Reviewing a minibinder against a Methylosinus S24 family peptidase

The target is an S24 family peptidase from Methylosinus, possibly a single domain of it: MGFNGKTRAATPDAAQLIRSTGFSMAPTIADRALIMVDRFSRDVVDGEIYVVSLGDEVRIKRVHKAISGKITLESDNDDKRLFPDEELSPADSMQLRVRGRAFWTEKEL

The starting design is a 71-residue minibinder: DVAKELIEFLKRRFGKIKVKEDEKENKITVYAGNIVLEQYKETVKFYPKDKKGNPLLPATFKNADDFLEAI

The two are predicted to dock like this:
């Protein structure tokens, strides 16, 4: 599942508040949880969570970057039938846009 | 200026809250769960907190309505 975020800014900040949609990153990120994204943190660090876009689809995934340069988008949800990991082709890797790093999420309600 | 609706939403979403008002600085601060919401004049800043309670990088909103639309 992707996310559905809204951007509201009178003065743009590095951090952006968005709301997750779906269960693909559960339990790390709950459905409808608030997420803070650092929009200046766009260089992939292996194993961190990023907001990414491929075409018009925006997603929140754990990004793995192998020494070879291969990119895998991991869904933290263990149900891999519903939320498979996605190994990107070289073409898709070139089209992937990293929009920021998710650095906080709402966990305690 | 922090609307009654904003406070009630934060109570519902985050549970127990604490409100501090500073009329001289025209500032209202709301502590809720692992966040701090700060309203200065109309501007709303949303600060997430780490597990030690330290504020992290905030997001800024033009006013309370803008913040409520984002969440």
């Amino acid at each position: 599942m992707g996310f559905n975020g809204k951007t509201r800014a009178a003065t743009p900040d590095a951090a952006q508040l968005i709301r997750s949609t779906g269960f693909s990153m559960a339990p790390t990120i709950a459905d409808r949880a608030l997420i803070m994204v650092d929009r200046f943190s766009r260089d992939v660090v292996d194993g961190e969570i990023y907001v990414v876009s491929l075409g018009d689809e925006v997603r929140i995934k754990r990004v793995h970057k192998a020494i070879s340069g291969k990119i895998t988008l991991e869904s933290d949800n263990d149900d891999k039938r519903l939320f498979p990991d996605e190994e990107l082709s070289p073409a898709d890797s070139m089209q992937l846009r990293v929009r920021g790093r998710a650095f906080w999420t709402e966990k305690e309600l | 200026d922090v609307a009654k609706e904003l406070i009630e939403f934060l109570k519902r979403r985050f549970g127990k809250i604490k409100v501090k008002e500073d009329e001289k600085e025209n500032k209202i601060t709301v502590y809720a769960g692992n966040i701090v919401l700060e309203q200065y004049k109309e501007t709303v800043k949303f600060y997430p907190k780490d597990k030690k309670g330290n504020p992290l990088l905030p997001a800024t909103f033009k006013n309370a309505d803008d913040f409520l639309e984002a969440i």

All structures and binding outcomes here are computed predictions, with no measurements behind them.

The first step makes two replacements, R13I and D66F, in the starting design, which is the reference until a variant improves on it. Binder R13, in the first helix, forms a salt bridge with target E106, hydrogen-bonds to the backbone of target R32, and lies against target L34 near the like-charged R19. Binder D66 has no stable contact. The variant's engagement with the target likely fades. No reliable bound arrangement emerges. Losing arginine's polar contacts is a plausible cause, but D66F may contribute.

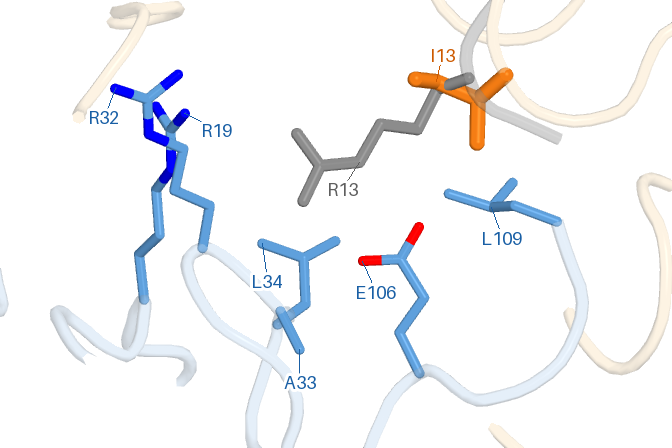
R13I is overlaid on the reference pose, with the old side chain gray, the new one orange, and target R19, R32, A33, L34, E106 and L109 blue. In every panel, a dashed line is a polar contact in that particular model; only those that persist from model to model count as bonds in the text.

The next step is F9K, at a first-helix position with no lasting target contact. Introducing F9K is predicted to raise binding, and the variant becomes the reference. The lysine makes no lasting contact either, so the contacts do not explain the gain.

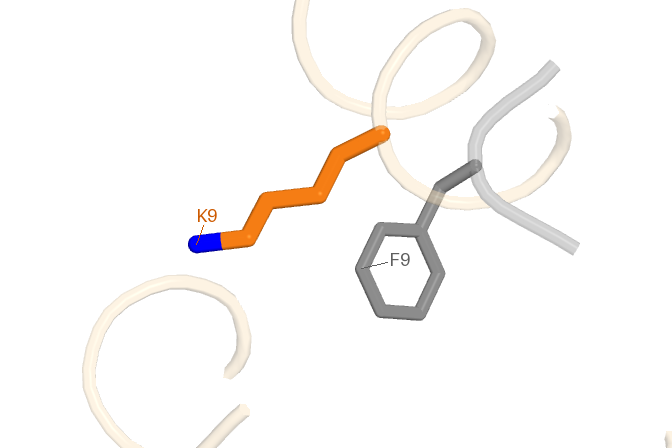
F9K is shown with no target residue near enough to draw.

P48G replaces a proline in the binder's fourth strand that rests against target M36 and W104. The binder bearing it is expected to stick far worse than the reference. It cannot be placed on the target with confidence. Glycine probably gives up both the ring's nonpolar contact and its restraint on the backbone.

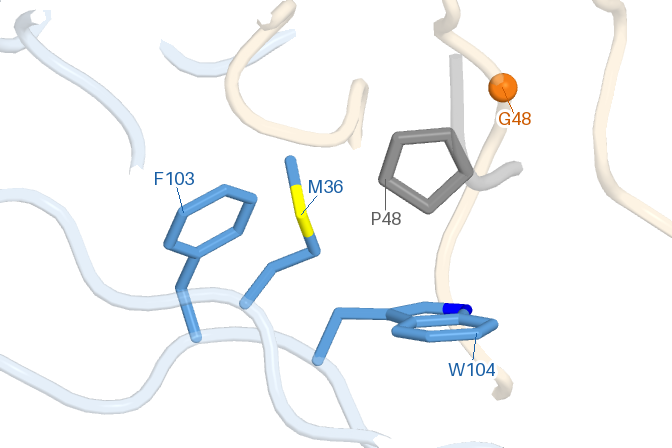
P48G is overlaid on the reference pose beside target M36, F103 and W104.

A70P changes an alanine in the binder's second helix that only grazes target L17, R19 and L34. Once it is introduced, the modelled interaction weakens sharply. No dependable pose remains, perhaps because proline, which lacks a backbone amide hydrogen, distorts the end of the helix.

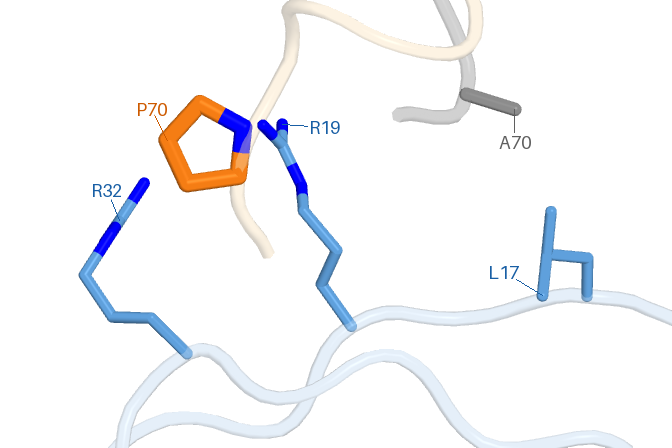
A70P is overlaid on the reference pose near target L17, R19 and R32.

P55E and F61Q come together. Binder P55 is a loop residue without a steady partner, while F61, in the second helix, leans on target L17. The variant shows far poorer predicted binding. Its placement is uncertain, and this step alone cannot separate a change in the loop from the loss of an aromatic contact.

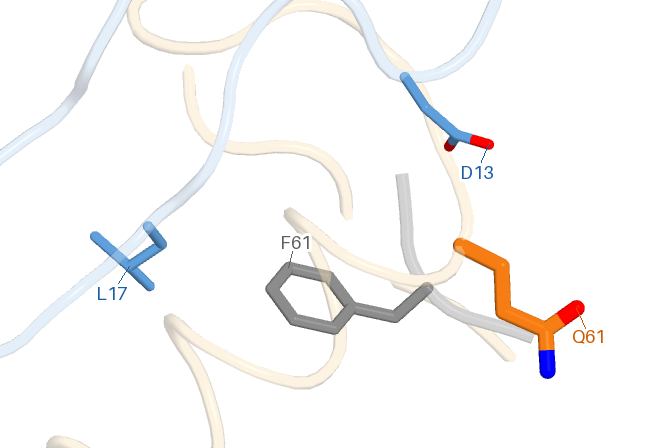
F61Q is overlaid on the reference pose with target D13 and L17.

P48I returns to the binder proline that meets target M36 and W104. This variant's engagement likely fades a great deal. Again no convincing complex forms. Since both tiny glycine and bulky, nonpolar isoleucine fare badly, proline's particular shape and backbone geometry seem to matter.

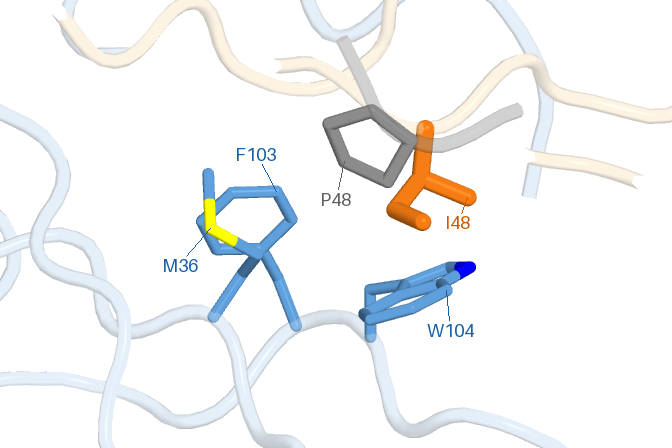
P48I is overlaid on the reference pose beside target M36, F103 and W104.

The next step pairs K49L with A70L. Binder K49, in a loop, hydrogen-bonds through its backbone to target W104, and A70 just brushes target L17, R19 and L34. Introducing the pair is expected to raise binding, and both join F9K in the reference. Binder L49 touches target W104 only lightly, while L70 settles against target L17 and makes a backbone hydrogen bond to target R19. Binder F67 now reaches target L17 too. Fuller coverage of this nonpolar patch may explain the gain, though neither replacement is tested alone.

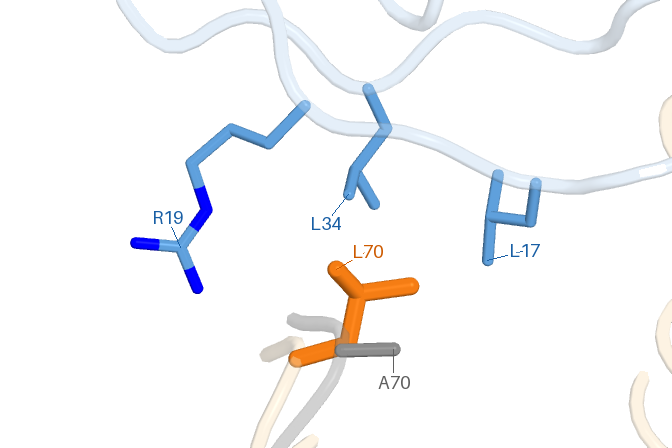
A70L is shown with target L17, R19 and L34.

F61Q is now tried by itself, removing the binder ring that lies on target L17. The binder bearing it is predicted to stick far better than the reference, and takes over that role. Q61 has no stable target contact, but the pose shifts. Binder N34 gains hydrogen bonds to the backbone of target T105 and K107, including a backbone-to-backbone bond with K107. Binder R13 leaves target L34 and the like-charged R19, and binder P48 leaves target M36. The benefit thus appears indirect, arising from new backbone pairing and perhaps less repulsion. The earlier loss with F61Q may reflect P55E or the absence of the two new leucines.

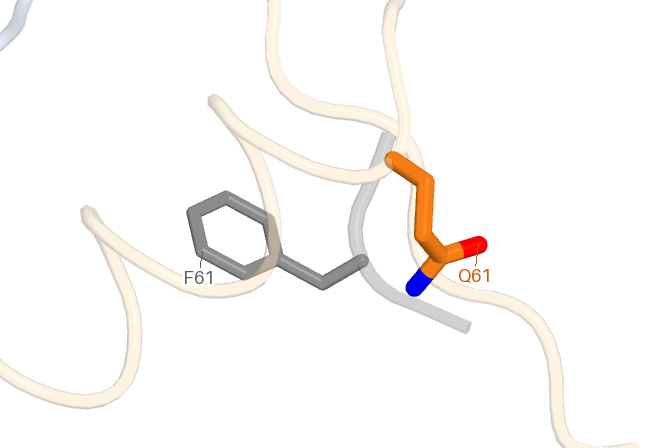
F61Q is shown with the previous binder overlaid on the new pose and no target residue close enough to draw.

L70Y alters a binder leucine that now nestles among target L17, I18, R19 and L34, with a backbone hydrogen bond to R19. Once it is introduced, the computed interaction weakens greatly. No trustworthy pose is found. Tyrosine's long, rigid, hydroxyl-tipped side chain may not fit where leucine does.

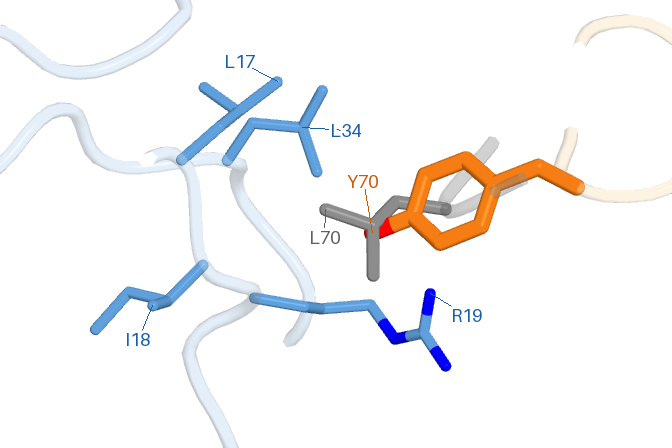
L70Y is overlaid on the reference pose among target L17, I18, R19 and L34.

F14V shrinks a residue of the binder's first helix that lies against target E106. The variant's engagement likely fades markedly. Valine makes no steady contact, and the pose moves. Binder N34 loses its backbone pairing with target K107, L49 its bond to target W104, and L57 its contact with target M36. New contacts from binder N34, P48 and P58 to target W104, M36 and A14, respectively, do not appear to compensate. The large ring probably helps hold the binder in register.

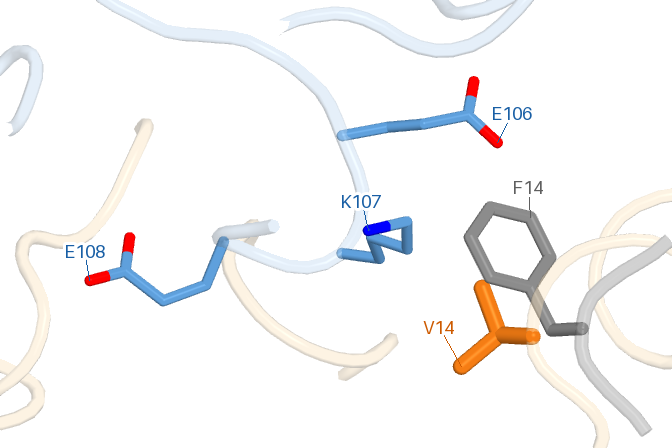
F14V is shown with target E106, K107 and E108.

L56I and L57K change adjacent leucines in a binder loop, the first touching target F103 and W104, the second target A10 and M36. Introducing them is predicted to lower binding steeply. The binder has no well-defined position afterward. A charge against this greasy surface could be responsible, as could isoleucine's different branching.

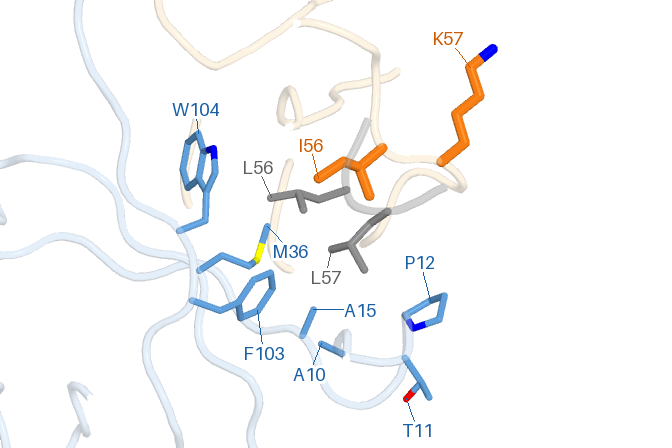
L56I and L57K are overlaid on the reference pose near target A10, P12, M36, F103 and W104.

L49F enlarges a binder loop residue whose backbone, in the present reference, hydrogen-bonds to target W104. The binder bearing it is expected to stick far worse than the reference. No reliable complex results. A backbone bond does not obviously call for leucine, but the ring may crowd the loop that presents it.

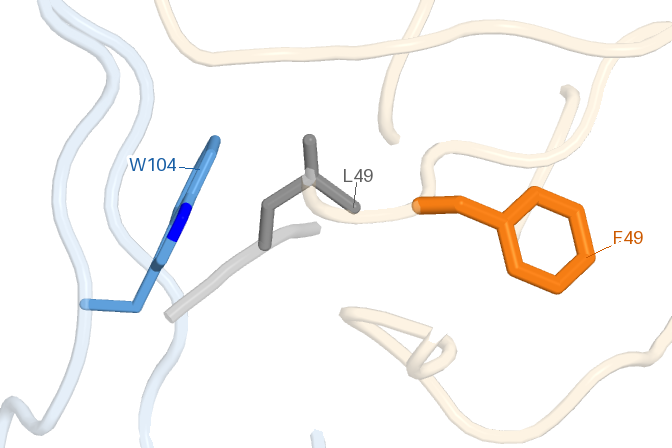
L49F is overlaid on the reference pose next to target W104.

R13I is next combined with L70F. Binder R13 bonds to target E106 and the R32 backbone, while binder L70 occupies the patch of target L17, I18, R19 and L34. Once both are introduced, the modelled interaction weakens substantially. F70 keeps the leucine's contacts, but I13 holds none, and binder F67 comes off target L17. The lost arginine bonds are a reasonable suspect, as in the first step, although an aromatic ring at position 70 may also be costly.

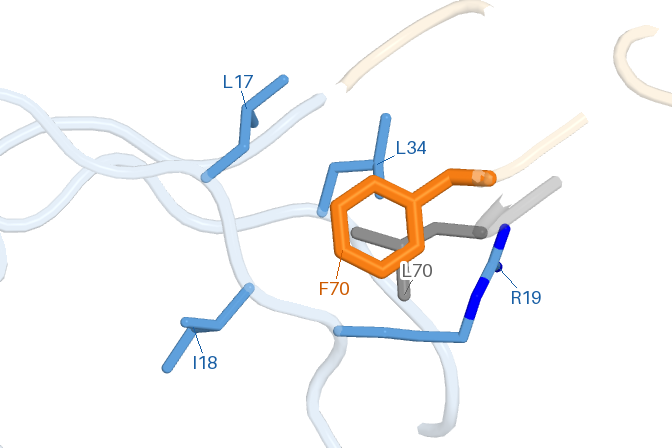
L70F is shown among target L17, I18, R19 and L34.

L57F and L70K replace the binder leucines that contact, respectively, target A10 and M36 and the patch around target L17. The variant shows much poorer computed binding. F57 spreads over target P12, A15, M36 and F103, and binder T60 replaces P58 against target P12. K70 keeps target L17, L34 and the backbone bond to R19, but no longer lies against I18 or R19. Binder F46 loses target L17, and binder R13 again nears target R19. Positive charge beside that arginine may be unfavorable, but its effect cannot be separated from that of L57F.

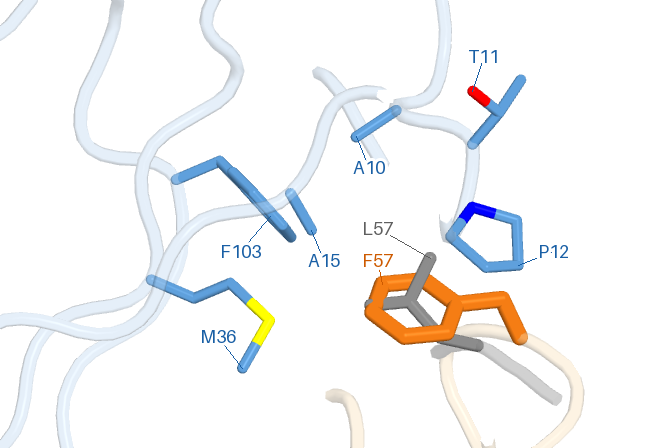
L57F is shown with target A10, T11, P12, A15, M36 and F103.

L57V, alone, shortens the binder leucine that meets target A10 and M36. The variant's engagement likely fades. Valine keeps target M36 and exchanges A10 for F103, while binder L56 picks up target G5. Leucine's longer reach seems to suit this surface better.

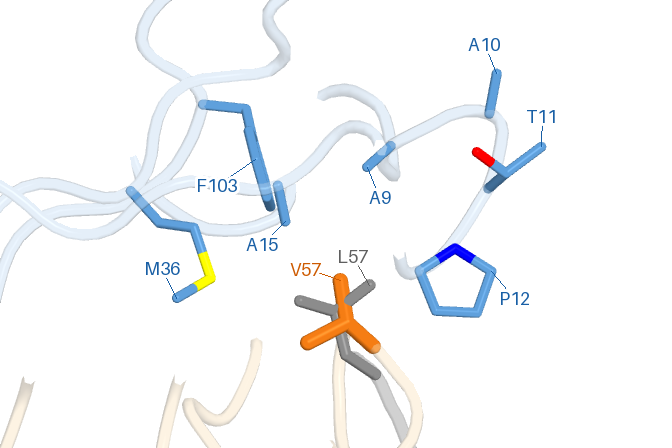
L57V is shown with target residues including A10, P12, A15, M36 and F103.

L49E puts an acid at the binder position whose backbone bonds to target W104. Introducing it is predicted to lower binding greatly. That bond survives, and binder L70 stops resting on target R19, which hardly explains so large a loss. Together with L49F, it suggests that this side chain matters indirectly, perhaps through the loop's shape or charge.

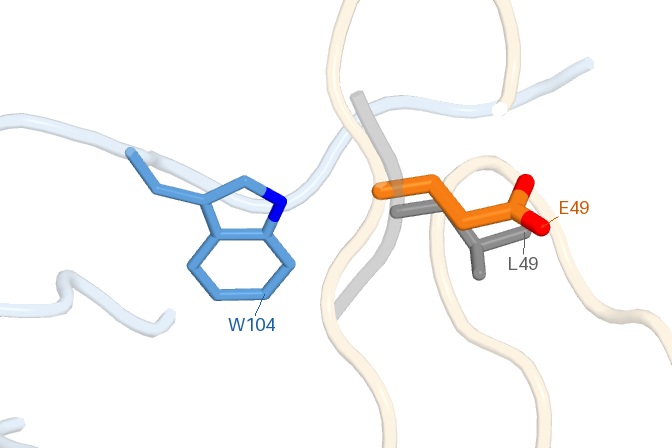
L49E is shown next to target W104.

The best design overall carries F9K, K49L, F61Q and A70L, has a confidently modelled interface, and is predicted to bind far better than the start: DVAKELIEKLKRRFGKIKVKEDEKENKITVYAGNIVLEQYKETVKFYPLDKKGNPLLPATQKNADDFLELI

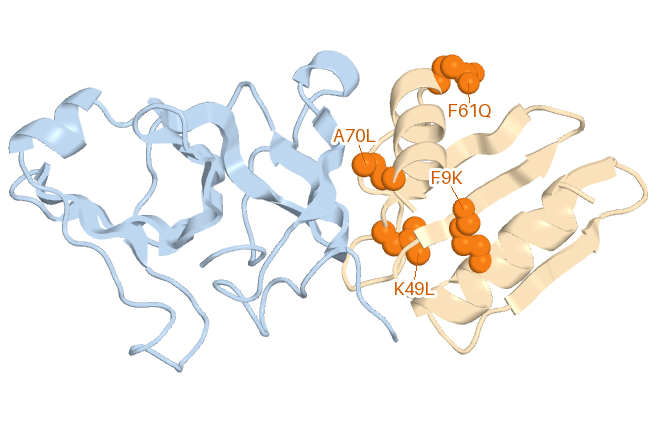
The whole final complex is shown with the target pale blue, the binder pale orange, and side chains that differ from the start as orange spheres.

The predictions favor a binder that covers the target's nonpolar patches with closely fitted side chains. Around target M36, F103 and W104, that work falls to binder I35, P48, L56 and L57, with proline preferred at 48 and leucine at 57. Around target L17 and L34, it falls to binder F46, F67 and L70, with D66 alongside and leucine the best option tried at 70. Polar contacts appear to set the register: binder N34 with the backbone of target T105 and K107, the backbone of binder L49 with target W104, and binder R13 with target E106 and the R32 backbone.

On the binder, the predictions also favor phenylalanine at 14, leucine at 49, and lysine and glutamine at the noncontacting positions 9 and 61. They disfavor glycine or isoleucine at 48, valine at 14 or 57, phenylalanine or glutamate at 49, and proline or tyrosine at 70. Removing R13 or placing lysine at 57 or 70 also looks unfavorable, though that evidence comes only from paired replacements.